Engineer: The target is the hydrogenase maturation factor HypA from Azospirillum: MHELSLCERLLDLLQEESRRHAFRRVTRIRLAVGQFACVDPDALRFAFDVVRRDTLADGAAVDIVQPPGLVWCDDCACEREVPSRLACCPTCGGQRLSPRGGDDLTLVELEVV

The starting binder is a nanobody, numbered sequentially along its chain: QVQLQESGGGLVQAGGSLRLSCAASRSISNVIPTNWYRQPPGMQRELVATITSSGRTEYADSVKGRFTISRDRARNTVYLQMNSLKPEDTGVYYCNAWLDQPGPIRFKSYWGQGTQVTVSS

Modelled complex:
Amino acid sequence: MHELSLCERLLDLLQEESRRHAFRRVTRIRLAVGQFACVDPDALRFAFDVVRRDTLADGAAVDIVQPPGLVWCDDCACEREVPSRLACCPTCGGQRLSPRGGDDLTLVELEVV
Amino acid sequence: QVQLQESGGGLVQAGGSLRLSCAASRSISNVIPTNWYRQPPGMQRELVATITSSGRTEYADSVKGRFTISRDRARNTVYLQMNSLKPEDTGVYYCNAWLDQPGPIRFKSYWGQGTQVTVSS
């Protein structure tokens, strides 16, 4: 379960943030996990719920959003949003696509006390 | 940036062995897990094995006892030793690594190009 190790690292980083900014508890977390990240949002939420018990993030409201994958289409000379790593441009059908984004797990919002 | 390159795939008889390598283009001290995925013909990509930064390993049920993931930090390489291969192990094998990024909390996923493994009966 690679989601568990990602969530463990996230909690480590949150604890470092709490020492740096002198907060004691997290009340809200918003995570963005891109479509190209190959991470199931439900599996990520389950893993996070397991690892966050009895930590500063226990009880926090958790939001997970899944932005689309971004590619550059050489044939259209522009960026396209795609729902997966499929080989075709949704507009022109071209296959000359270069990844531009949507492969990250990012902490988008953090509320603390 | 990190580039991942798989190698070691090929054609092998059922019951045989292969060792896949995933070489990173530079030392990666900020890796969280490194994974092996496979994509069987006409099927979705599936997680096969994971090794964490601390060296803990996990395996899909279908490969437990036959496959071993390991890491050589000096060579920036992660291996997948595949023993007792079966025709259902046929597919494209992908290396995947998650790296911690500088700045705001952000983890980025990196993939190799894949290496073909074909197991004949």

Where does it sit?

Analyst: Its CDR3 pairs with the target strand around L105 and L107 and covers target helix residues L6, L10 and L13. CDR1 and CDR2 meet the target's N-terminal end. All structures and binding changes here are computed, and none is confirmed by measurement.

Engineer: The first design has P33->D, R56->S, W98->L and Q101->E. Binder P33 grazes target H2, S5 and L6, R56 salt-bridges target E8, W98 lies against target L6, A37, V39, D104 and L105, and Q101 has no steady partner. What's the effect on binding?

Analyst: Negative, and strongly so in the prediction, with no reliable docked structure. Leucine may underfill the tryptophan's space, though any of the four could contribute.

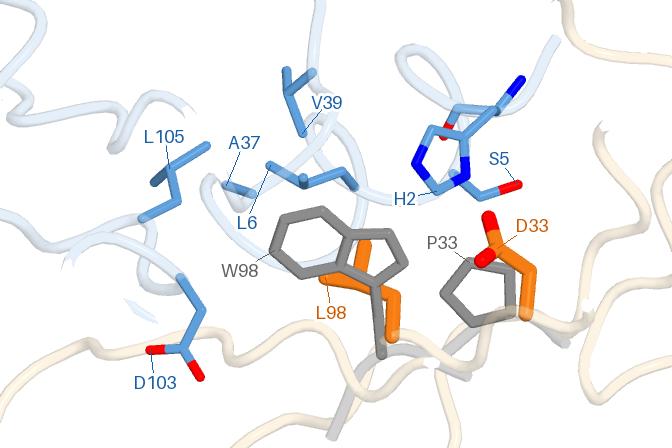
W98->L and P33->D near target H2, L6, V39 and L105, with old side chains gray, new ones orange and target residues blue. These views use one predicted model apiece and draw its polar contacts as dashes; only those that persist from model to model count as bonds in the text.

Engineer: Binder T50 brushes target H2, while I105 rests on target L10, L13 and L107 and pairs backbones with the last. Do T50->K and I105->V cost us anything?

Analyst: Yes, much predicted binding is lost, and placement becomes uncertain. Lysine may crowd the histidine, or valine may cover the leucines poorly.

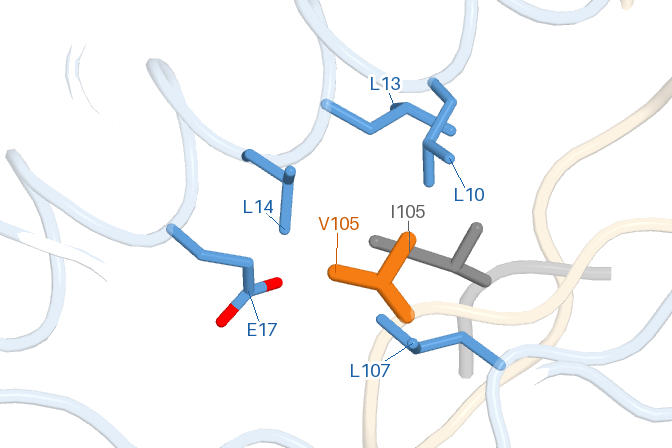
I105->V beside target L10, L13 and L107.

Engineer: Binder R56 and R106 form salt bridges with target E8 and D104, respectively. What do R56->K and R106->K do to affinity?

Analyst: Nothing meaningful; predicted affinity holds, and the start remains the current lead. K106 keeps its bridge while K56 loses steady contact, suggesting that the bridge to target E8 is dispensable.

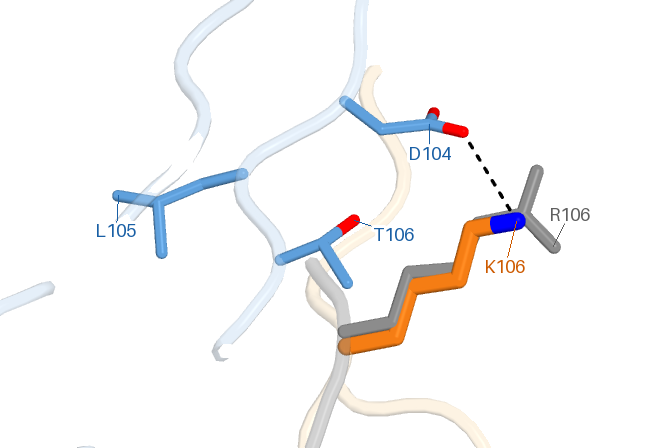
R106->K beside target D104, L105 and T106.

Engineer: Binder I105 sits on the target's leucines, and K108 pairs with target D103. Should I expect I105->H and K108->R to boost binding?

Analyst: No, expect a steep decline, without a dependable pose. Arginine preserves the charge, so polar histidine on a hydrophobic patch is the likelier cause.

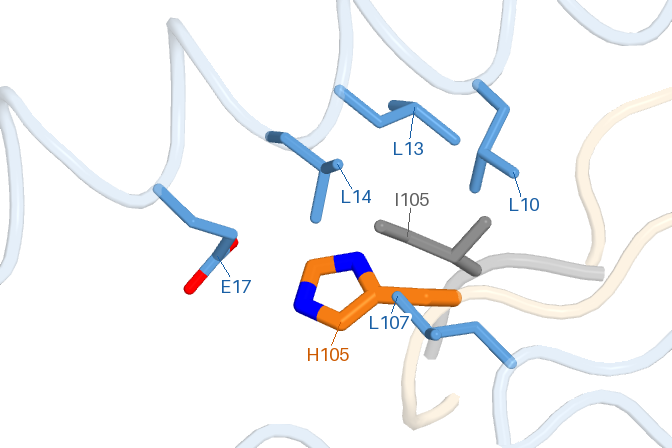
I105->H beside target L10, L13 and L107.

Engineer: Next come P33->L, T52->L, E58->Y and Q101->E. Binder P33 and T52 skim target S5, E58 hydrogen-bonds to the backbone of target M1, and Q101 is free. Gain, loss or no change?

Analyst: A large predicted loss, with the docking unresolved. Bulkier side chains may fit poorly around the target's N-terminus, but no substitution is isolated.

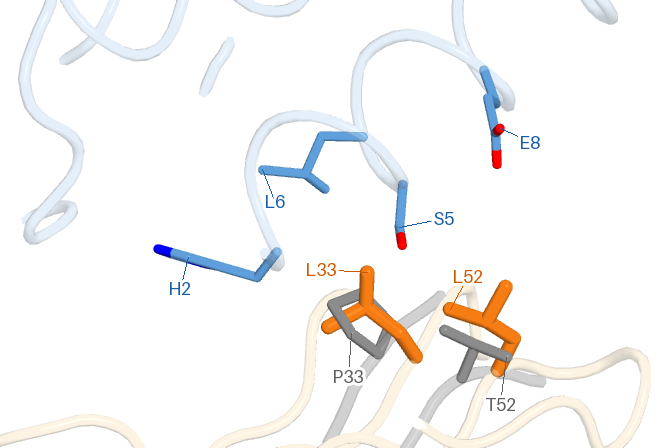
P33->L and T52->L near target H2, S5, L6 and E8.

Engineer: Binder R56 reaches target E8, and W98 nestles among target L6, V39 and L105. What's the effect of R56->S with W98->F?

Analyst: Sharply negative for modelled binding, and no trustworthy complex emerges. Since lysine at 56 gives up the bridge harmlessly, suspicion falls on the smaller ring at 98.

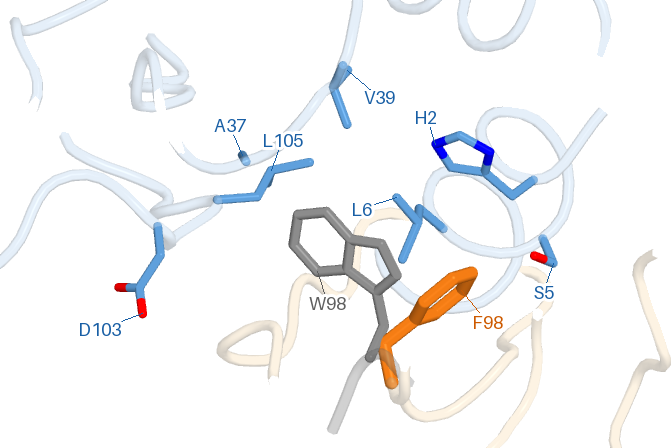
W98->F laid onto the earlier design's pose, near target L6, A37, V39 and L105.

Engineer: Binder N35 contacts target H2. F107, in CDR3, lies against target L6, R9, L10 and L13 and pairs backbones with target L105. Do N35->Y and F107->W cost us anything?

Analyst: Yes, predicted binding falls heavily, leaving no clear pose. Both substitutions add bulk, and either could overfill its site.

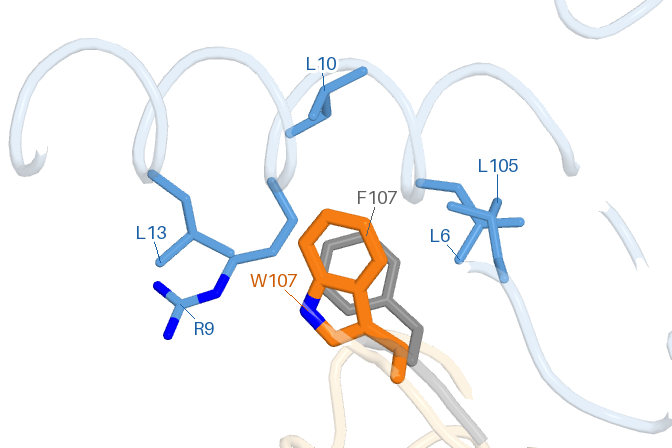
F107->W among target L6, R9, L10, L13 and L105.

Engineer: Binder P33 lightly meets the start of the target helix, and F107 covers its leucines. What do P33->Y and F107->Y do to affinity?

Analyst: They lower predicted affinity greatly, and the geometry is uncertain. Burying a hydroxyl at 107 could be costly, as could fitting a ring at 33.

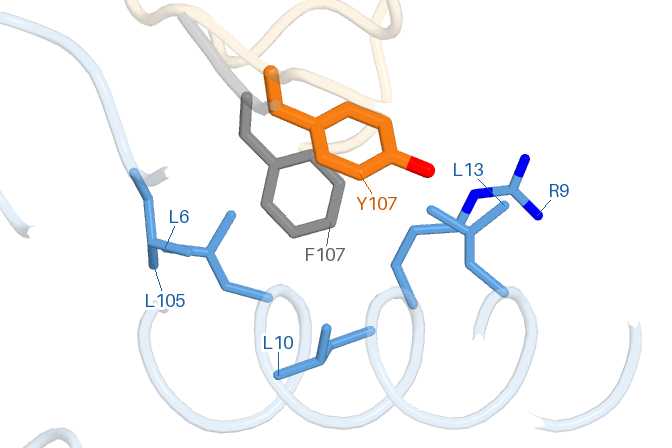
F107->Y laid onto the earlier design's pose, among target L6, L10, L13 and L105.

Engineer: Binder P33, in CDR1, and T50, in CDR2, both make only glancing contact with target H2. Should I expect a boost from P33->N and T50->S?

Analyst: Yes, a boost is predicted, and this becomes the current lead. N33 hydrogen-bonds to target S5 and the backbone of target H2, which binder E58 now also bonds. S50 still only grazes that histidine. Asparagine's compact amide plausibly suits this polar spot, though serine may share the credit.

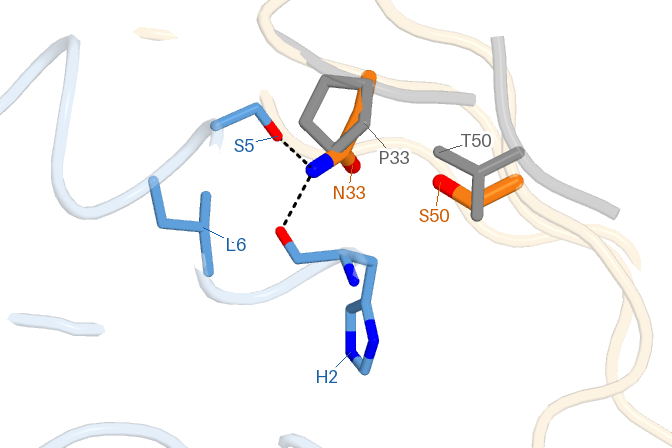
P33->N and T50->S near target H2, S5 and L6.

Engineer: In that lead, N35 brushes target H2, and I105 still covers target L10, L13 and L107. Gain, loss or no change from N35->L and I105->M?

Analyst: Loss, and a large one in the prediction. L35 settles against target H2 and M105 extends to target L14 and E17, while binder E58 loses its bond to target H2. The added packing brings no net benefit, and the contacts don't explain so large a drop.

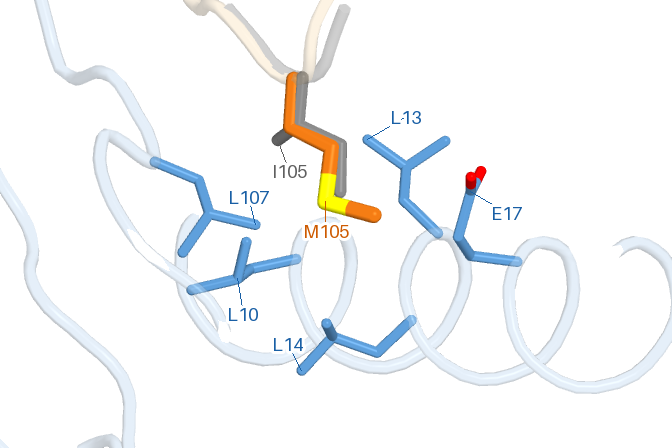
I105->M beside target L10, L13, L14, E17 and L107.

Engineer: Binder S50 skims target H2, and R56 bridges to target E8. What's the effect of S50->Y and R56->G?

Analyst: Strongly negative, as computed. Y50 presses on target M1 and H2 and bonds to the former's backbone, but binder Y37 loses a hydrogen bond to target H2, and E58 its packing against target M1. The ring may displace its neighbours, or glycine may loosen CDR2.

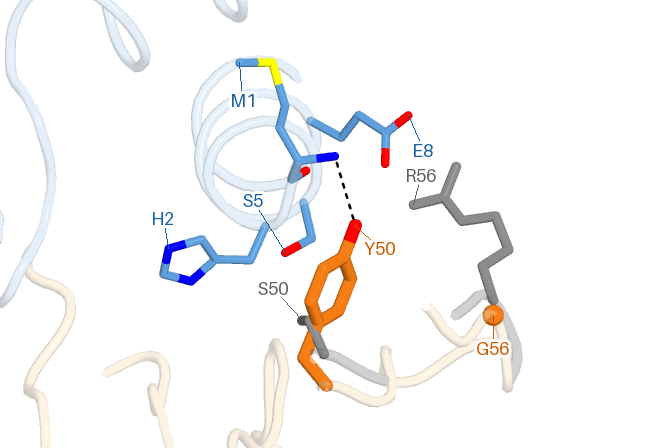
S50->Y and R56->G near target M1, H2, S5 and E8.

Engineer: Now take I28->L, S50->T, D100->E and S109->A. Binder I28 has no stable contact, S50 grazes target H2, D100 salt-bridges target R9, and S109 bonds to the backbone of target D103. Do they cost us anything?

Analyst: No cost; predicted binding holds, and the current lead stays. E100 keeps the bridge and reaches target L13, T50 rests against target H2, and A109 pairs backbones with target D103. Losses elsewhere, including framework contacts with target R85 and L86, may offset the additions.

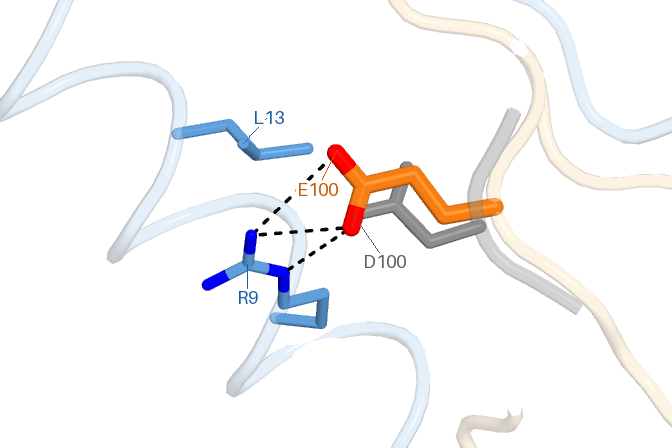
D100->E beside target R9 and L13.

Engineer: Binder R56 pairs with target E8, and F107 supplies both a ring and a backbone bond to target L105. What do R56->N and F107->P do to affinity?

Analyst: They lower it severely in the prediction, with no credible docking. Proline lacks both the aromatic ring and the backbone NH, so it probably disrupts packing and strand pairing together.

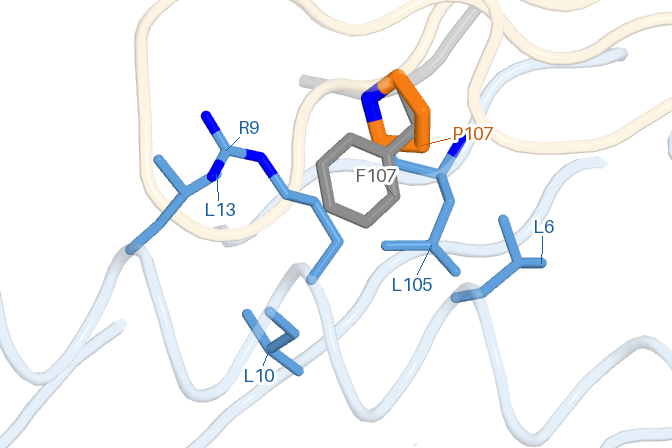
F107->P laid onto the earlier design's pose, among target L6, L10, L13 and L105.

Engineer: Binder N30 and Q101 lack steady partners, T52 brushes target S5, and S109 bonds to the backbone of target D103. Should I expect N30->D, T52->S, Q101->L and S109->A to boost binding?

Analyst: Yes, expect a boost; all four join the current lead. A109 makes a backbone-to-backbone bond with target D103, and the others gain no contacts. That alanine also appears in a neutral design, so the contacts leave this gain unexplained.

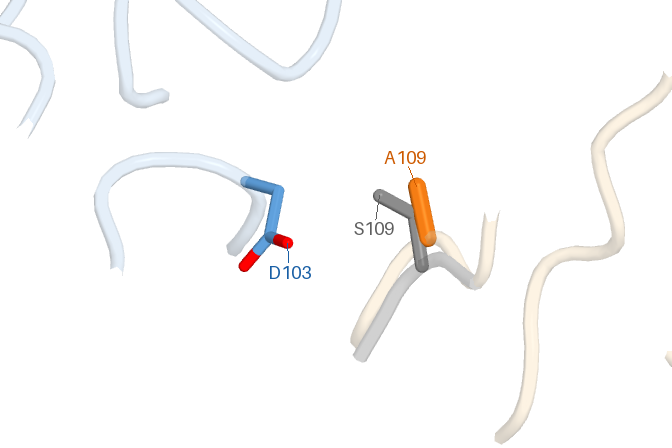
S109->A beside target D103.

Engineer: Binder E58 bonds to target M1 and H2, W98 and I105 cover the hydrophobic surface, and A109 pairs with target D103. Gain, loss or no change from E58->Y, W98->L, I105->L and A109->K?

Analyst: A heavy predicted loss, with no settled pose. Leucine keeps 98 and 105 hydrophobic, so shape may matter there, but losing the glutamate's bonds or adding lysine could also be responsible.

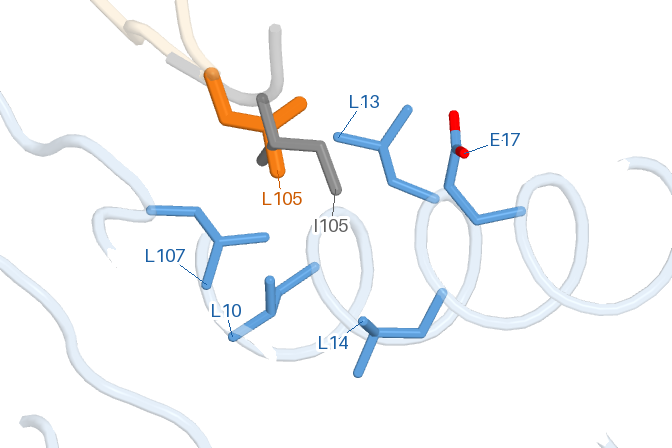
I105->L beside target L10, L13 and L107.

Engineer: Binder N35 hardly reaches target H2, and R106 salt-bridges target D104. What's the effect of N35->G and R106->Q?

Analyst: Positive, by prediction, and both are kept. Q106 trades the bridge for hydrogen bonds to target D104 and T106 and lies against that threonine. G35 has no steady contact, while binder Y37 loses a bond to target C38, and I105 its contact with target L10. Glutamine may help by engaging two strand residues, though glycine's share is unknown.

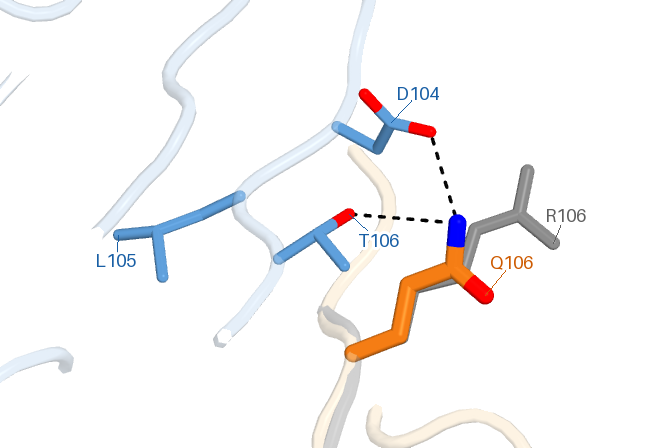
R106->Q beside target D104, L105 and T106.

Engineer: Which design is best overall?

Analyst: This last one, predicted to bind far better than the start, with a confidently modelled interface: QVQLQESGGGLVQAGGSLRLSCAASRSISDVINTGWYRQPPGMQRELVASISSSGRTEYADSVKGRFTISRDRARNTVYLQMNSLKPEDTGVYYCNAWLDLPGPIQFKAYWGQGTQVTVSS

It carries N30->D, P33->N, N35->G, T50->S, T52->S, Q101->L, R106->Q and S109->A.

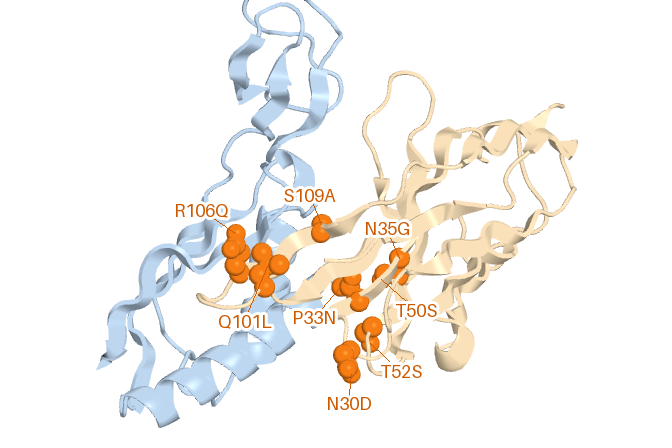
The final complex, with the target pale blue, the binder pale orange and side chains that differ from the start as orange spheres.

Engineer: So what does this target want from a binder?

Analyst: The predictions favor a CDR3 whose backbone at 105, 107 and 109 pairs with target L107, L105 and D103, while binder W98, I105 and F107 cover the leucine-rich surface. Every design altering one of those three side chains fares far worse, though always alongside other substitutions.

Around that core, they favor an acid at binder 100 for target R9, glutamine at 106 for target D104 and T106, and asparagine at 33 with glutamate at 58 for the target's N-terminus. Binder K108 retains its bridge to target D103, whereas the bridge from R56 looks optional. They favor keeping binder 35, 50 and 52 small, and avoiding bulk at 33, proline in the paired strand, and changes of size or polarity in the hydrophobic core.